# A minibinder against a helical face of sigma-70

A tryptophan was the most distinctive residue of this site on the RNA polymerase sigma-70 factor from Rhodospirillales. Its broad ring lay among helices bearing both hydrophobic and charged side chains.

Target sequence: MQSGTPETDAALLRRIKAGDAAATALLVDQYLDRIVSYAFRMLSDRAEAEDVAQDTFIRLWRNLDKWRAEAPLIHWLHRVAYNLCIDRLRKKKPVSLEVTGEPADPFQNPAAALLGVELSEAVRAAIEELPDRQRAAIVFVHQEGMGNIETAAIMEISVEAVESLLSRGRRALRKSLAALRPELEGEI

Starting minibinder, 90 residues: DEVEALRELYARLAERIKKRKKKDDDDDDDEDIYSAFSTALLYYRIFLLRAGGKGGIREAFREAFREFVEQFEPLLSPRTRRLYEELLAQ

The two are predicted to dock like this:
Amino acid sequence: MQSGTPETDAALLRRIKAGDAAATALLVDQYLDRIVSYAFRMLSDRAEAEDVAQDTFIRLWRNLDKWRAEAPLIHWLHRVAYNLCIDRLRKKKPVSLEVTGEPADPFQNPAAALLGVELSEAVRAAIEELPDRQRAAIVFVHQEGMGNIETAAIMEISVEAVESLLSRGRRALRKSLAALRPELEGEI
Amino acid sequence: DEVEALRELYARLAERIKKRKKKDDDDDDDEDIYSAFSTALLYYRIFLLRAGGKGGIREAFREAFREFVEQFEPLLSPRTRRLYEELLAQ
């Protein structure tokens, strides 16, 4: 990410601290949609994802002096968003009622021409079924394109722990998707 | 002038909405509008945070936000209206 280096982020944040509104717009334009997208993949609720993104950026503004140009700003933003998502997911877990994992209605058969749409929705649904930390690792690596080292730093766990989460998450995804299309097994 | 800077940010958001409406797919319009209004709300909160809520600047920021909302009034879903109703009621 050439335009998202620690040096360019630091320069942008210095302009923001000096009251430069154009710098504010540049930073939001550069990062906001990525944070919303990440939060949506974690929470499956657009309104909550937007709230997480807002809270993430407000926290950045309250802590402008504390950020250090040791890694791209997107890593810091993802760490805050990740923690907010995990907190929300833990608070929303059902207390007593367990919804059965079996789909009640797998029979919405669009025309064959729309099969690609069903595969995208199936992948999204399978990711939503992952345990929270497995889901986070999968989304960071496979949807945000981060390496294992970056993901470990964001999640504040060891690289070995990330590898374990990914291994389990990929296995679960392969099982979920194998019922629909066995040939999808290798694409996760 | 911070109010004018905020209006410029809202103009950028409005242009993004208009460009996306050139697409044929109406199914995404509500999500695009909701997202743009959420961003507009973020800008309002950031500007207030930096200005500290001084004097009448809060009202000037609210007016800028209202002008942005009015551009898209026919497109607003109930969900999107709820995003900003508390802001405009204050």
């Amino acid at each position: 990410m050439q335009s998202g280096t620690p040096e360019t982020d630091a320069a942008l944040l210095r302009r923001i601290k000096a009251g430069d509104a154009a710098a504010t717009a540049l930073l939001v334009d550069q990062y906001l949609d990525r944070i919303v997208s990440y939060a949506f993949r974690m929470l499956s609720d657009r309104a909550e994802a937007e709230d997480v993104a807002q809270d993430t950026f407000i926290r950045l503004w309250r802590n402008l002096d504390k950020w250090r140009a040791e890694a791209p700003l997107i890593h810091w933003l993802h760490r805050v968003a990740y923690n907010l998502c995990i907190d929300r997911l833990r608070k929303k877990k059902p207390v007593s009622l367990e919804v059965t994992g079996e789909p009640a209605d797998p029979f919405q058969n669009p025309a064959a021409a729309l099969l690609g749409v069903e595969l995208s929705e199936a992948v999204r649904a399978a990711i939503e079924e992952l345990p929270d930390r497995q889901r986070a690792a999968i989304v960071f690596v496979h949807q945000e394109g981060m390496g294992n080292i970056e993901t470990a730093a964001i999640m504040e766990i060891s690289v070995e722990a990330v590898e374990s989460l990914l291994s389990r998450g990929r296995r679960a995804l392969r099982k979920s998707l194998a019922a629909l299309r066995p040939e999808l097994e290798g694409e996760i | 002038d911070e109010v004018e800077a905020l209006r410029e940010l809202y103009a950028r958001l409005a242009e993004r909405i208009k460009k996306r409406k050139k697409k044929d797919d109406d199914d995404d319009d509500d999500e695009d509008i909701y997202s743009a209004f959420s961003t507009a709300l973020l800008y309002y909160r950031i500007f207030l945070l930096r200005a500290g809520g001084k004097g009448g600047i809060r009202e000037a920021f609210r007016e800028a936000f209202r002008e942005f909302v009015e551009q898209f009034e026919p497109l607003l879903s109930p969900r999107t209206r709820r995003l900003y109703e508390e802001l405009l009621a204050q």

The binder's second helix supplied most contacts. Its Ile46 rested on that tryptophan, target Trp61, while its Leu42 nestled among target Val28, Gln54, Phe57 and Ile58. Binder Arg45 paired with target Asp55 and, from the first helix, binder Arg16 paired with target Asp29.

All structures and effects on binding were computed, not measured, and reflected a prediction model's judgment of the interface. Each step tested swaps on the incumbent, the best design so far, and only improvements were carried forward.

## Step 1: R12Y/R50I

R12Y/R50I was predicted to destabilize the complex severely, leaving no reliable pose. Binder Arg12 had only grazed target Ala25, and binder Arg50 target Ile16. Such light contacts did not explain the loss.

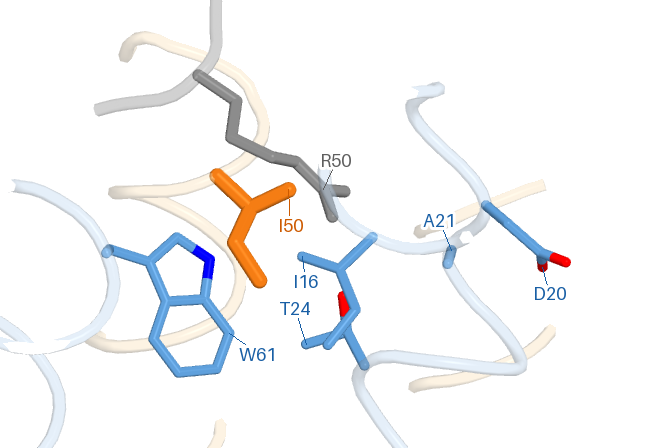
R50I near target Ile16, Thr24 and Trp61, with the old side chain gray, the new one orange and target residues blue. Dashes in these pictures mark polar contacts in a single prediction; the text goes by what most predictions agree on, which may be fewer bonds.

## Step 2: S35N/R45L

S35N/R45L scored far below the incumbent and could not be placed with confidence. Binder Ser35 had hydrogen-bonded to target Glu50, while binder Arg45 had bonded to target Gln54 and Asp55 and leaned on Ile58. Leucine could not replace those polar bonds, though either swap may have hurt.

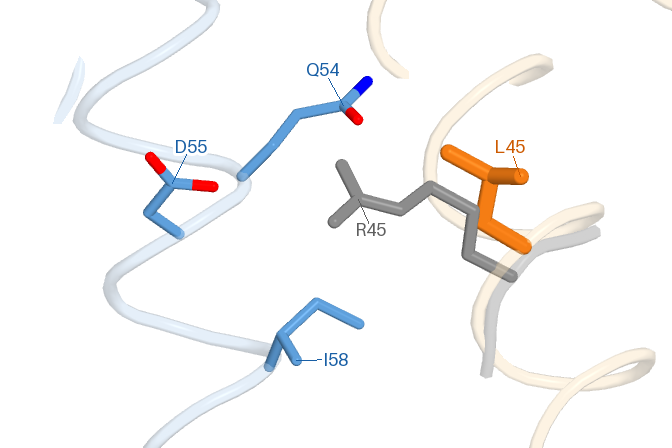
R45L, overlaid on the earlier pose, beside target Gln54, Asp55 and Ile58.

## Step 3: R50A

The predicted effect of R50A was strongly negative. Trimming this second-helix residue to a methyl group left the pose uncertain. The arginine evidently mattered more than its brush with target Ile16 suggested, perhaps through its reach or polarity.

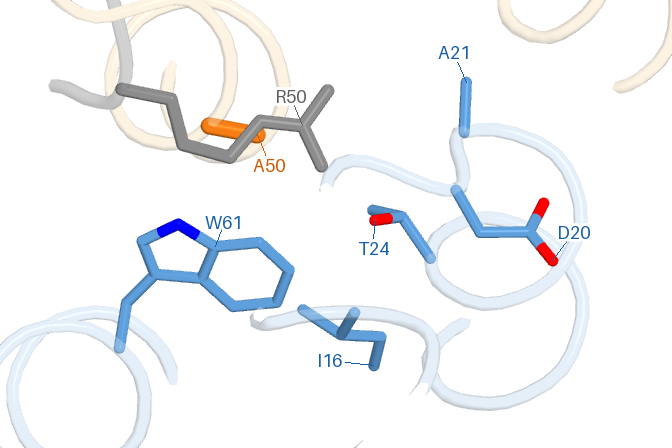
R50A facing target Ile16, Thr24 and Trp61.

## Step 4: L49Q/R50G

L49Q/R50G was expected to reduce affinity sharply, and no clear pose emerged. Binder Leu49 had lain against target Arg62. Glutamine made that position polar, while glycine removed the neighboring side chain and may have loosened the helix.

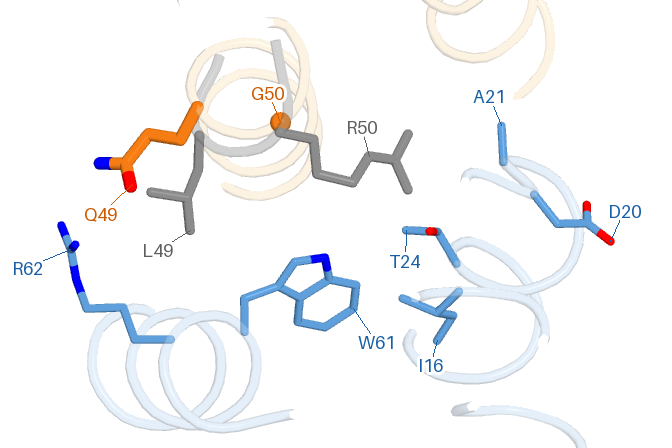
L49Q/R50G, overlaid on the earlier pose, near target Ile16, Trp61 and Arg62.

## Step 5: R45I

R45I scored far below the incumbent, without a dependable pose. Isoleucine might still have touched target Ile58, but could offer neither a salt bridge to Asp55 nor a hydrogen bond to Gln54. This lone swap suggested that hydrophobic bulk was insufficient here.

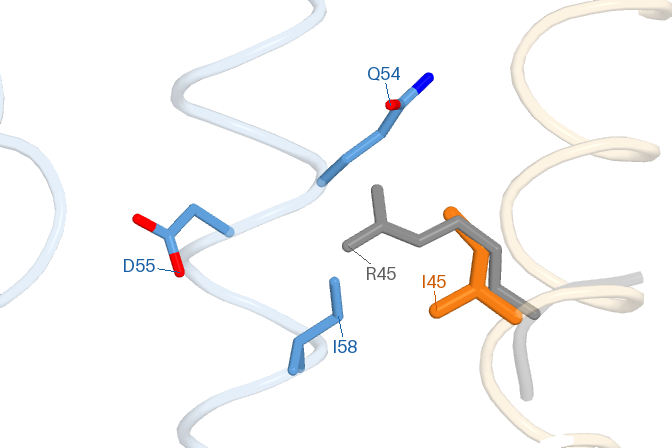
R45I beside target Gln54, Asp55 and Ile58.

## Step 6: L9H/R50K

L9H/R50K was predicted to destabilize the complex greatly, leaving its arrangement unresolved. Binder Leu9, in the first helix, had rested on target Ala25, a poor partner for polar histidine. Lysine preserved the charge at binder position 50, but that did not save the pair.

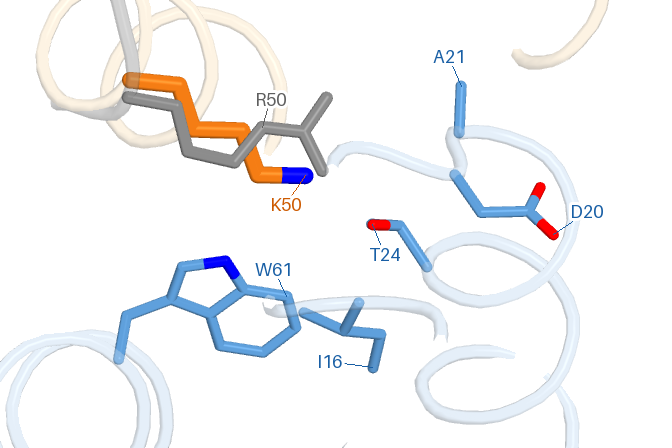
R50K, overlaid on the earlier pose, near target Ile16, Asp20 and Trp61.

## Step 7: T39V/L42I

T39V/L42I was expected to reduce affinity substantially. Binder Val39 settled against target Leu32, which threonine had only skimmed. Binder Ile42 touched target Leu32 and Gln54 but lacked leucine's contacts with Val28, Phe57 and Ile58, and binder Ser38 lost its backbone hydrogen bond to target Gln54. Branching nearer the backbone probably fitted this patch poorly, although the swaps were not separated.

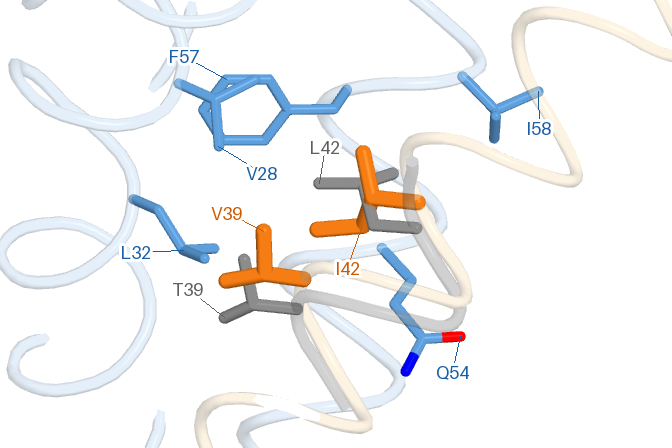
T39V/L42I among target Val28, Leu32, Gln54, Phe57 and Ile58.

## Step 8: L9T/R45V

For L9T/R45V, the predicted effect was heavily negative, with no trustworthy pose. Threonine offered target Ala25 less nonpolar surface, and valine could not pair with target Asp55. Both also tend to suit helices less well than the residues they replaced.

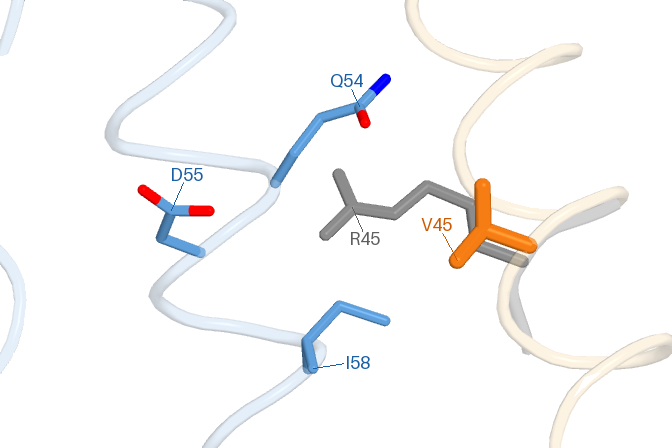
R45V, overlaid on the earlier pose, beside target Gln54, Asp55 and Ile58.

## Step 9: L9P/L49P

L9P/L49P scored far below the incumbent and gave no convincing placement. The leucines had contacted target Ala25 and Arg62, respectively. Proline lacks the backbone hydrogen that helices use for bonding, so both binder helices may have been distorted.

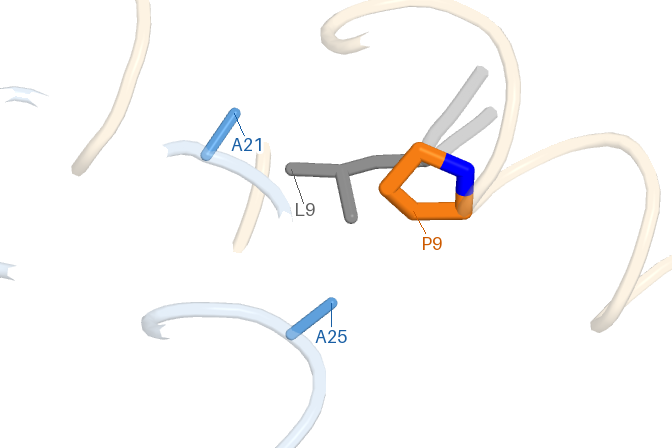
L9P opposite target Ala21 and Ala25.

## Step 10: L9F

L9F was expected to reduce affinity greatly, and its pose was uncertain. Phenylalanine kept the position hydrophobic, so shape was the likelier problem: its rigid ring may have been too bulky where leucine had met target Ala25.

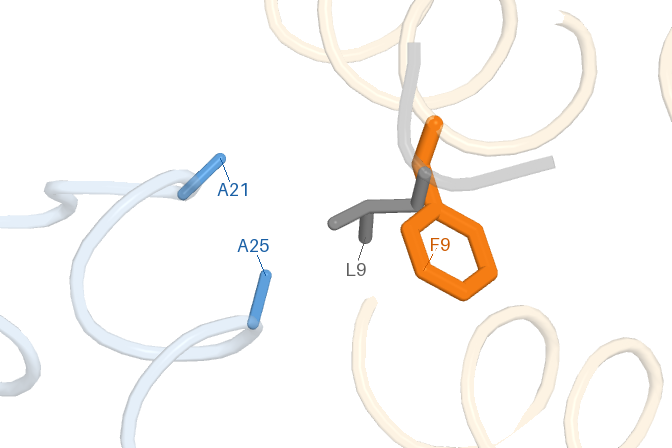
L9F opposite target Ala21 and Ala25.

## Step 11: E31R/R45I

E31R/R45I was predicted to destabilize the complex severely, again without a credible pose. Binder Glu31 had lain just within reach of target Arg46, so reversing its charge risked repulsion. Its share was unclear, because R45I had already fared badly alone.

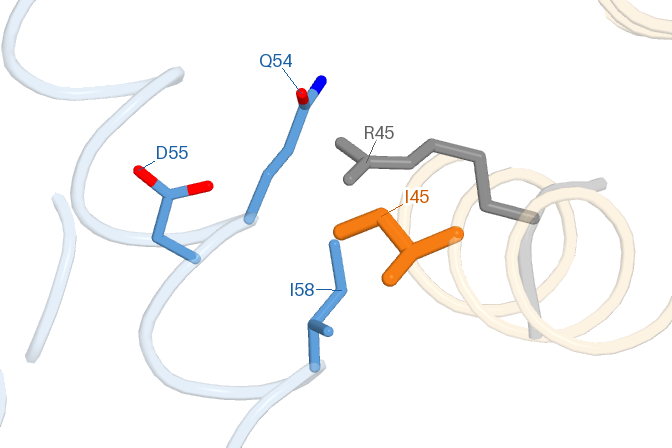
R45I near target Gln54, Asp55 and Ile58.

## Step 12: S38H

S38H was expected to enhance affinity, and the variant became the incumbent. In the second helix, histidine gave up serine's side-chain hydrogen bonds to target Glu50 and Gln54, but kept the packing against Glu50 and the backbone bond to Gln54.

Elsewhere, binder Arg12 gained a salt bridge to target Asp29, while binder Tyr34 and Leu41 drew away from target Glu50 and Gln54, respectively. The larger ring may have seated the binder more favorably, though this mixed exchange gave no clear explanation.

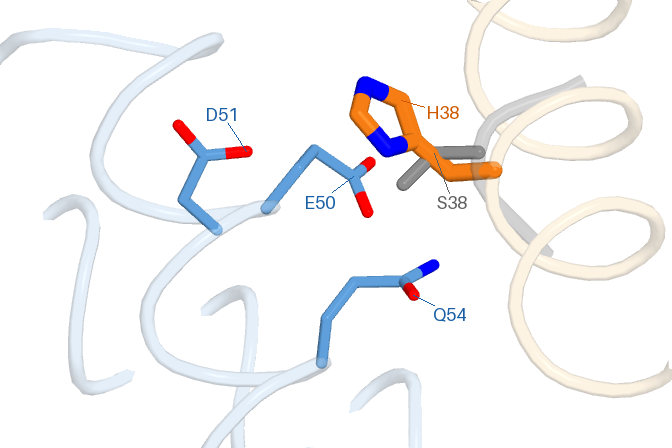
S38H beside target Glu50, Asp51 and Gln54.

## Step 13: R16A/L42V

R16A/L42V scored far below the new incumbent and could not be positioned reliably. Alanine removed the salt bridge to target Asp29. Valine was probably too short to span target Leu32, Gln54, Phe57 and Ile58 as leucine had. Either loss could have been responsible.

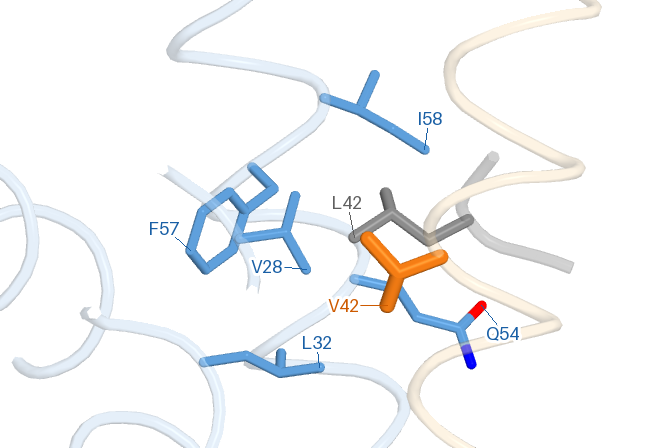
L42V among target Val28, Leu32, Gln54, Phe57 and Ile58.

## Step 14: L9I/L49V

The predicted effect of L9I/L49V was positive, and both swaps joined S38H in the incumbent. Binder Ile9 only grazed target Ala21 and Ala25, against which leucine had packed. Binder Val49 kept contact with target Arg62 but let go of Ile58.

The gains lay elsewhere: binder Tyr43 met target Ala25, binder Ile46 met target Thr24, and binder Arg50 hydrogen-bonded to the backbone of target Gly19. Although the salt bridge from binder Arg12 disappeared, the two swaps together may have let the second helix settle closer.

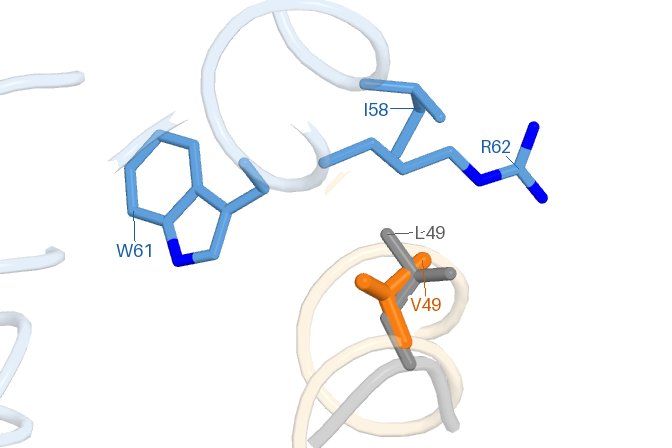
L49V near target Ile58, Trp61 and Arg62.

## Step 15: L41R

L41R was predicted to destabilize the complex greatly. Binder Leu41 had rested on target Gln54, whereas arginine paired with target Glu50, and the pose shifted. Binder Ala5, Ile9 and Arg12 gained contacts with target Ala21, Ala25 and Asp29, respectively. However, binder Arg16 lost its bridge to target Asp29, and binder Glu31 and Tyr34 parted from target Arg46. The new charge pair apparently came at the expense of a better alignment.

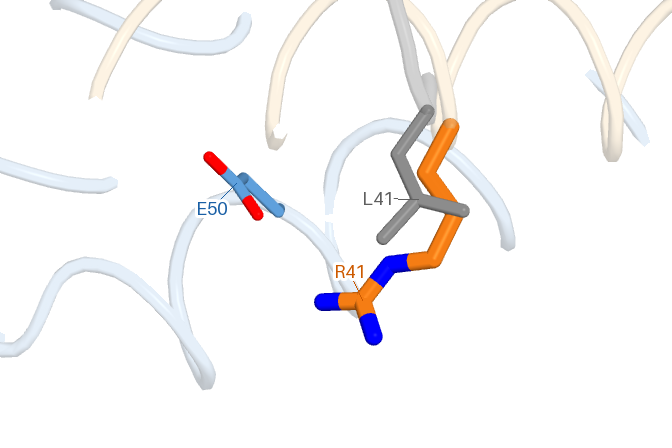
L41R and target Glu50, with the old binder overlaid on the new pose.

## Step 16: R16N/L42E

R16N/L42E scored far below the incumbent, and the binder was modelled on a different surface. Its Asn16 hydrogen-bonded to target Glu160, and its Glu42 to the backbone of target Asn148 and Ile149. Losing the bridge to target Asp29 while presenting a charge to the hydrophobic patch plausibly made the original site unfavorable.

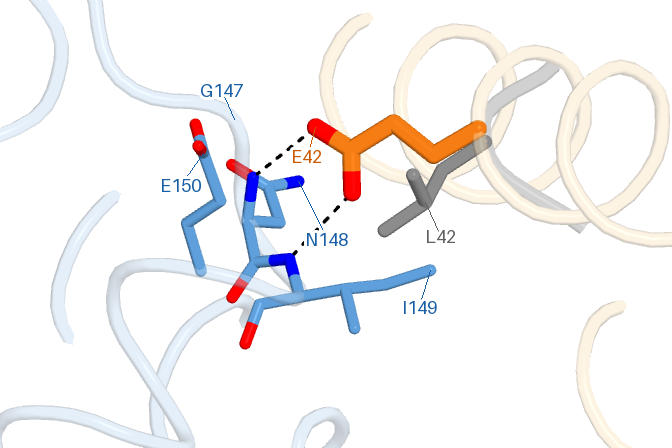
L42E near target Gly147, Asn148 and Ile149, with the old binder overlaid on the new pose.

## Step 17: L41R/R50Q

L41R/R50Q was predicted to stabilize the complex, and both swaps were kept. This time binder Arg41 formed a salt bridge with target Asp51 and a hydrogen bond with target Gln54. Binder Gln50 gave up arginine's contacts with target Gly19, stayed against target Trp61 and added a hydrogen bond to it. Binder His38 gained a hydrogen bond to target Gln54 as binder Arg45 lost its own.

Since L41R alone had fared badly on the same incumbent, R50Q made the difference, perhaps by allowing a pose in which Arg41 could reach target Asp51. Its value without L41R was untested.

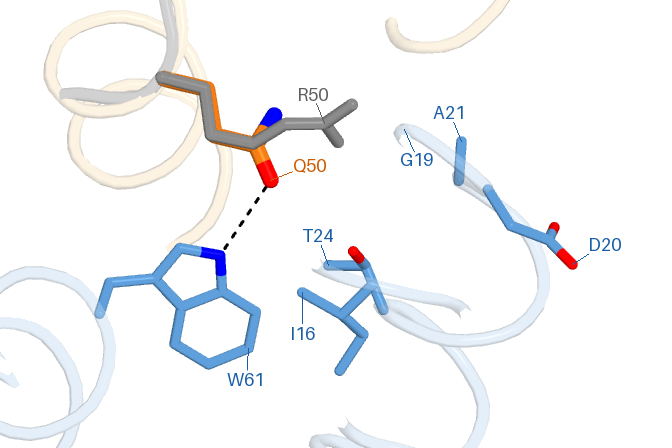
R50Q near target Gly19, Thr24 and Trp61.

## The final design: L9I/S38H/L41R/L49V/R50Q

The best design came from step 17. It scored far above the start, and its interface was predicted with confidence.

Final sequence: DEVEALREIYARLAERIKKRKKKDDDDDDDEDIYSAFHTARLYYRIFLVQAGGKGGIREAFREAFREFVEQFEPLLSPRTRRLYEELLAQ

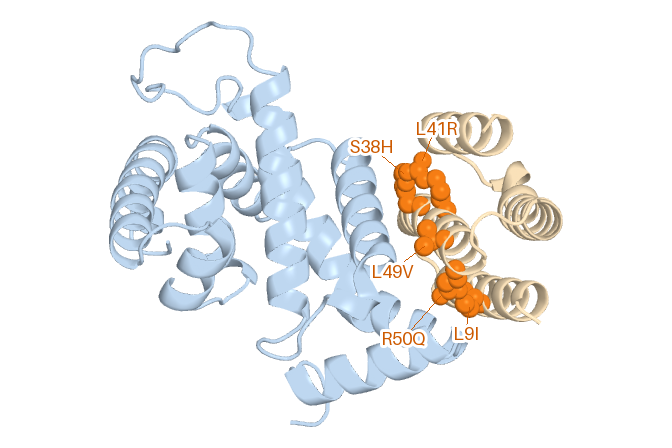
The final complex, with the target pale blue, the binder pale orange and side chains changed from the start as orange spheres.

## What the predictions favored

The predictions favored a helix with a hydrophobic center. Binder Leu42 spanned target Val28, Leu32, Gln54, Phe57 and Ile58, and every variant replacing it lost, though always alongside another swap. Binder Tyr43 covered target Thr24, Ala25 and Val28, while the aliphatic Ile46 and Val49 of the binder lay against target Trp61.

Around that center, they favored complementary charges: binder Arg16, Arg45 and Glu31 opposite target Asp29, Asp55 and Arg46, respectively. Histidine suited binder position 38, beside target Glu50 and Gln54. Binder Arg41 was favored only together with Gln50, whose neutral amide bonded to the target's tryptophan.

The predictions argued against an aliphatic residue at binder position 45, alanine at 50, and phenylalanine at 9, where leucine or isoleucine was accommodated. Paired swaps also cautioned against proline within the helices and a shorter, differently branched or charged side chain at binder position 42.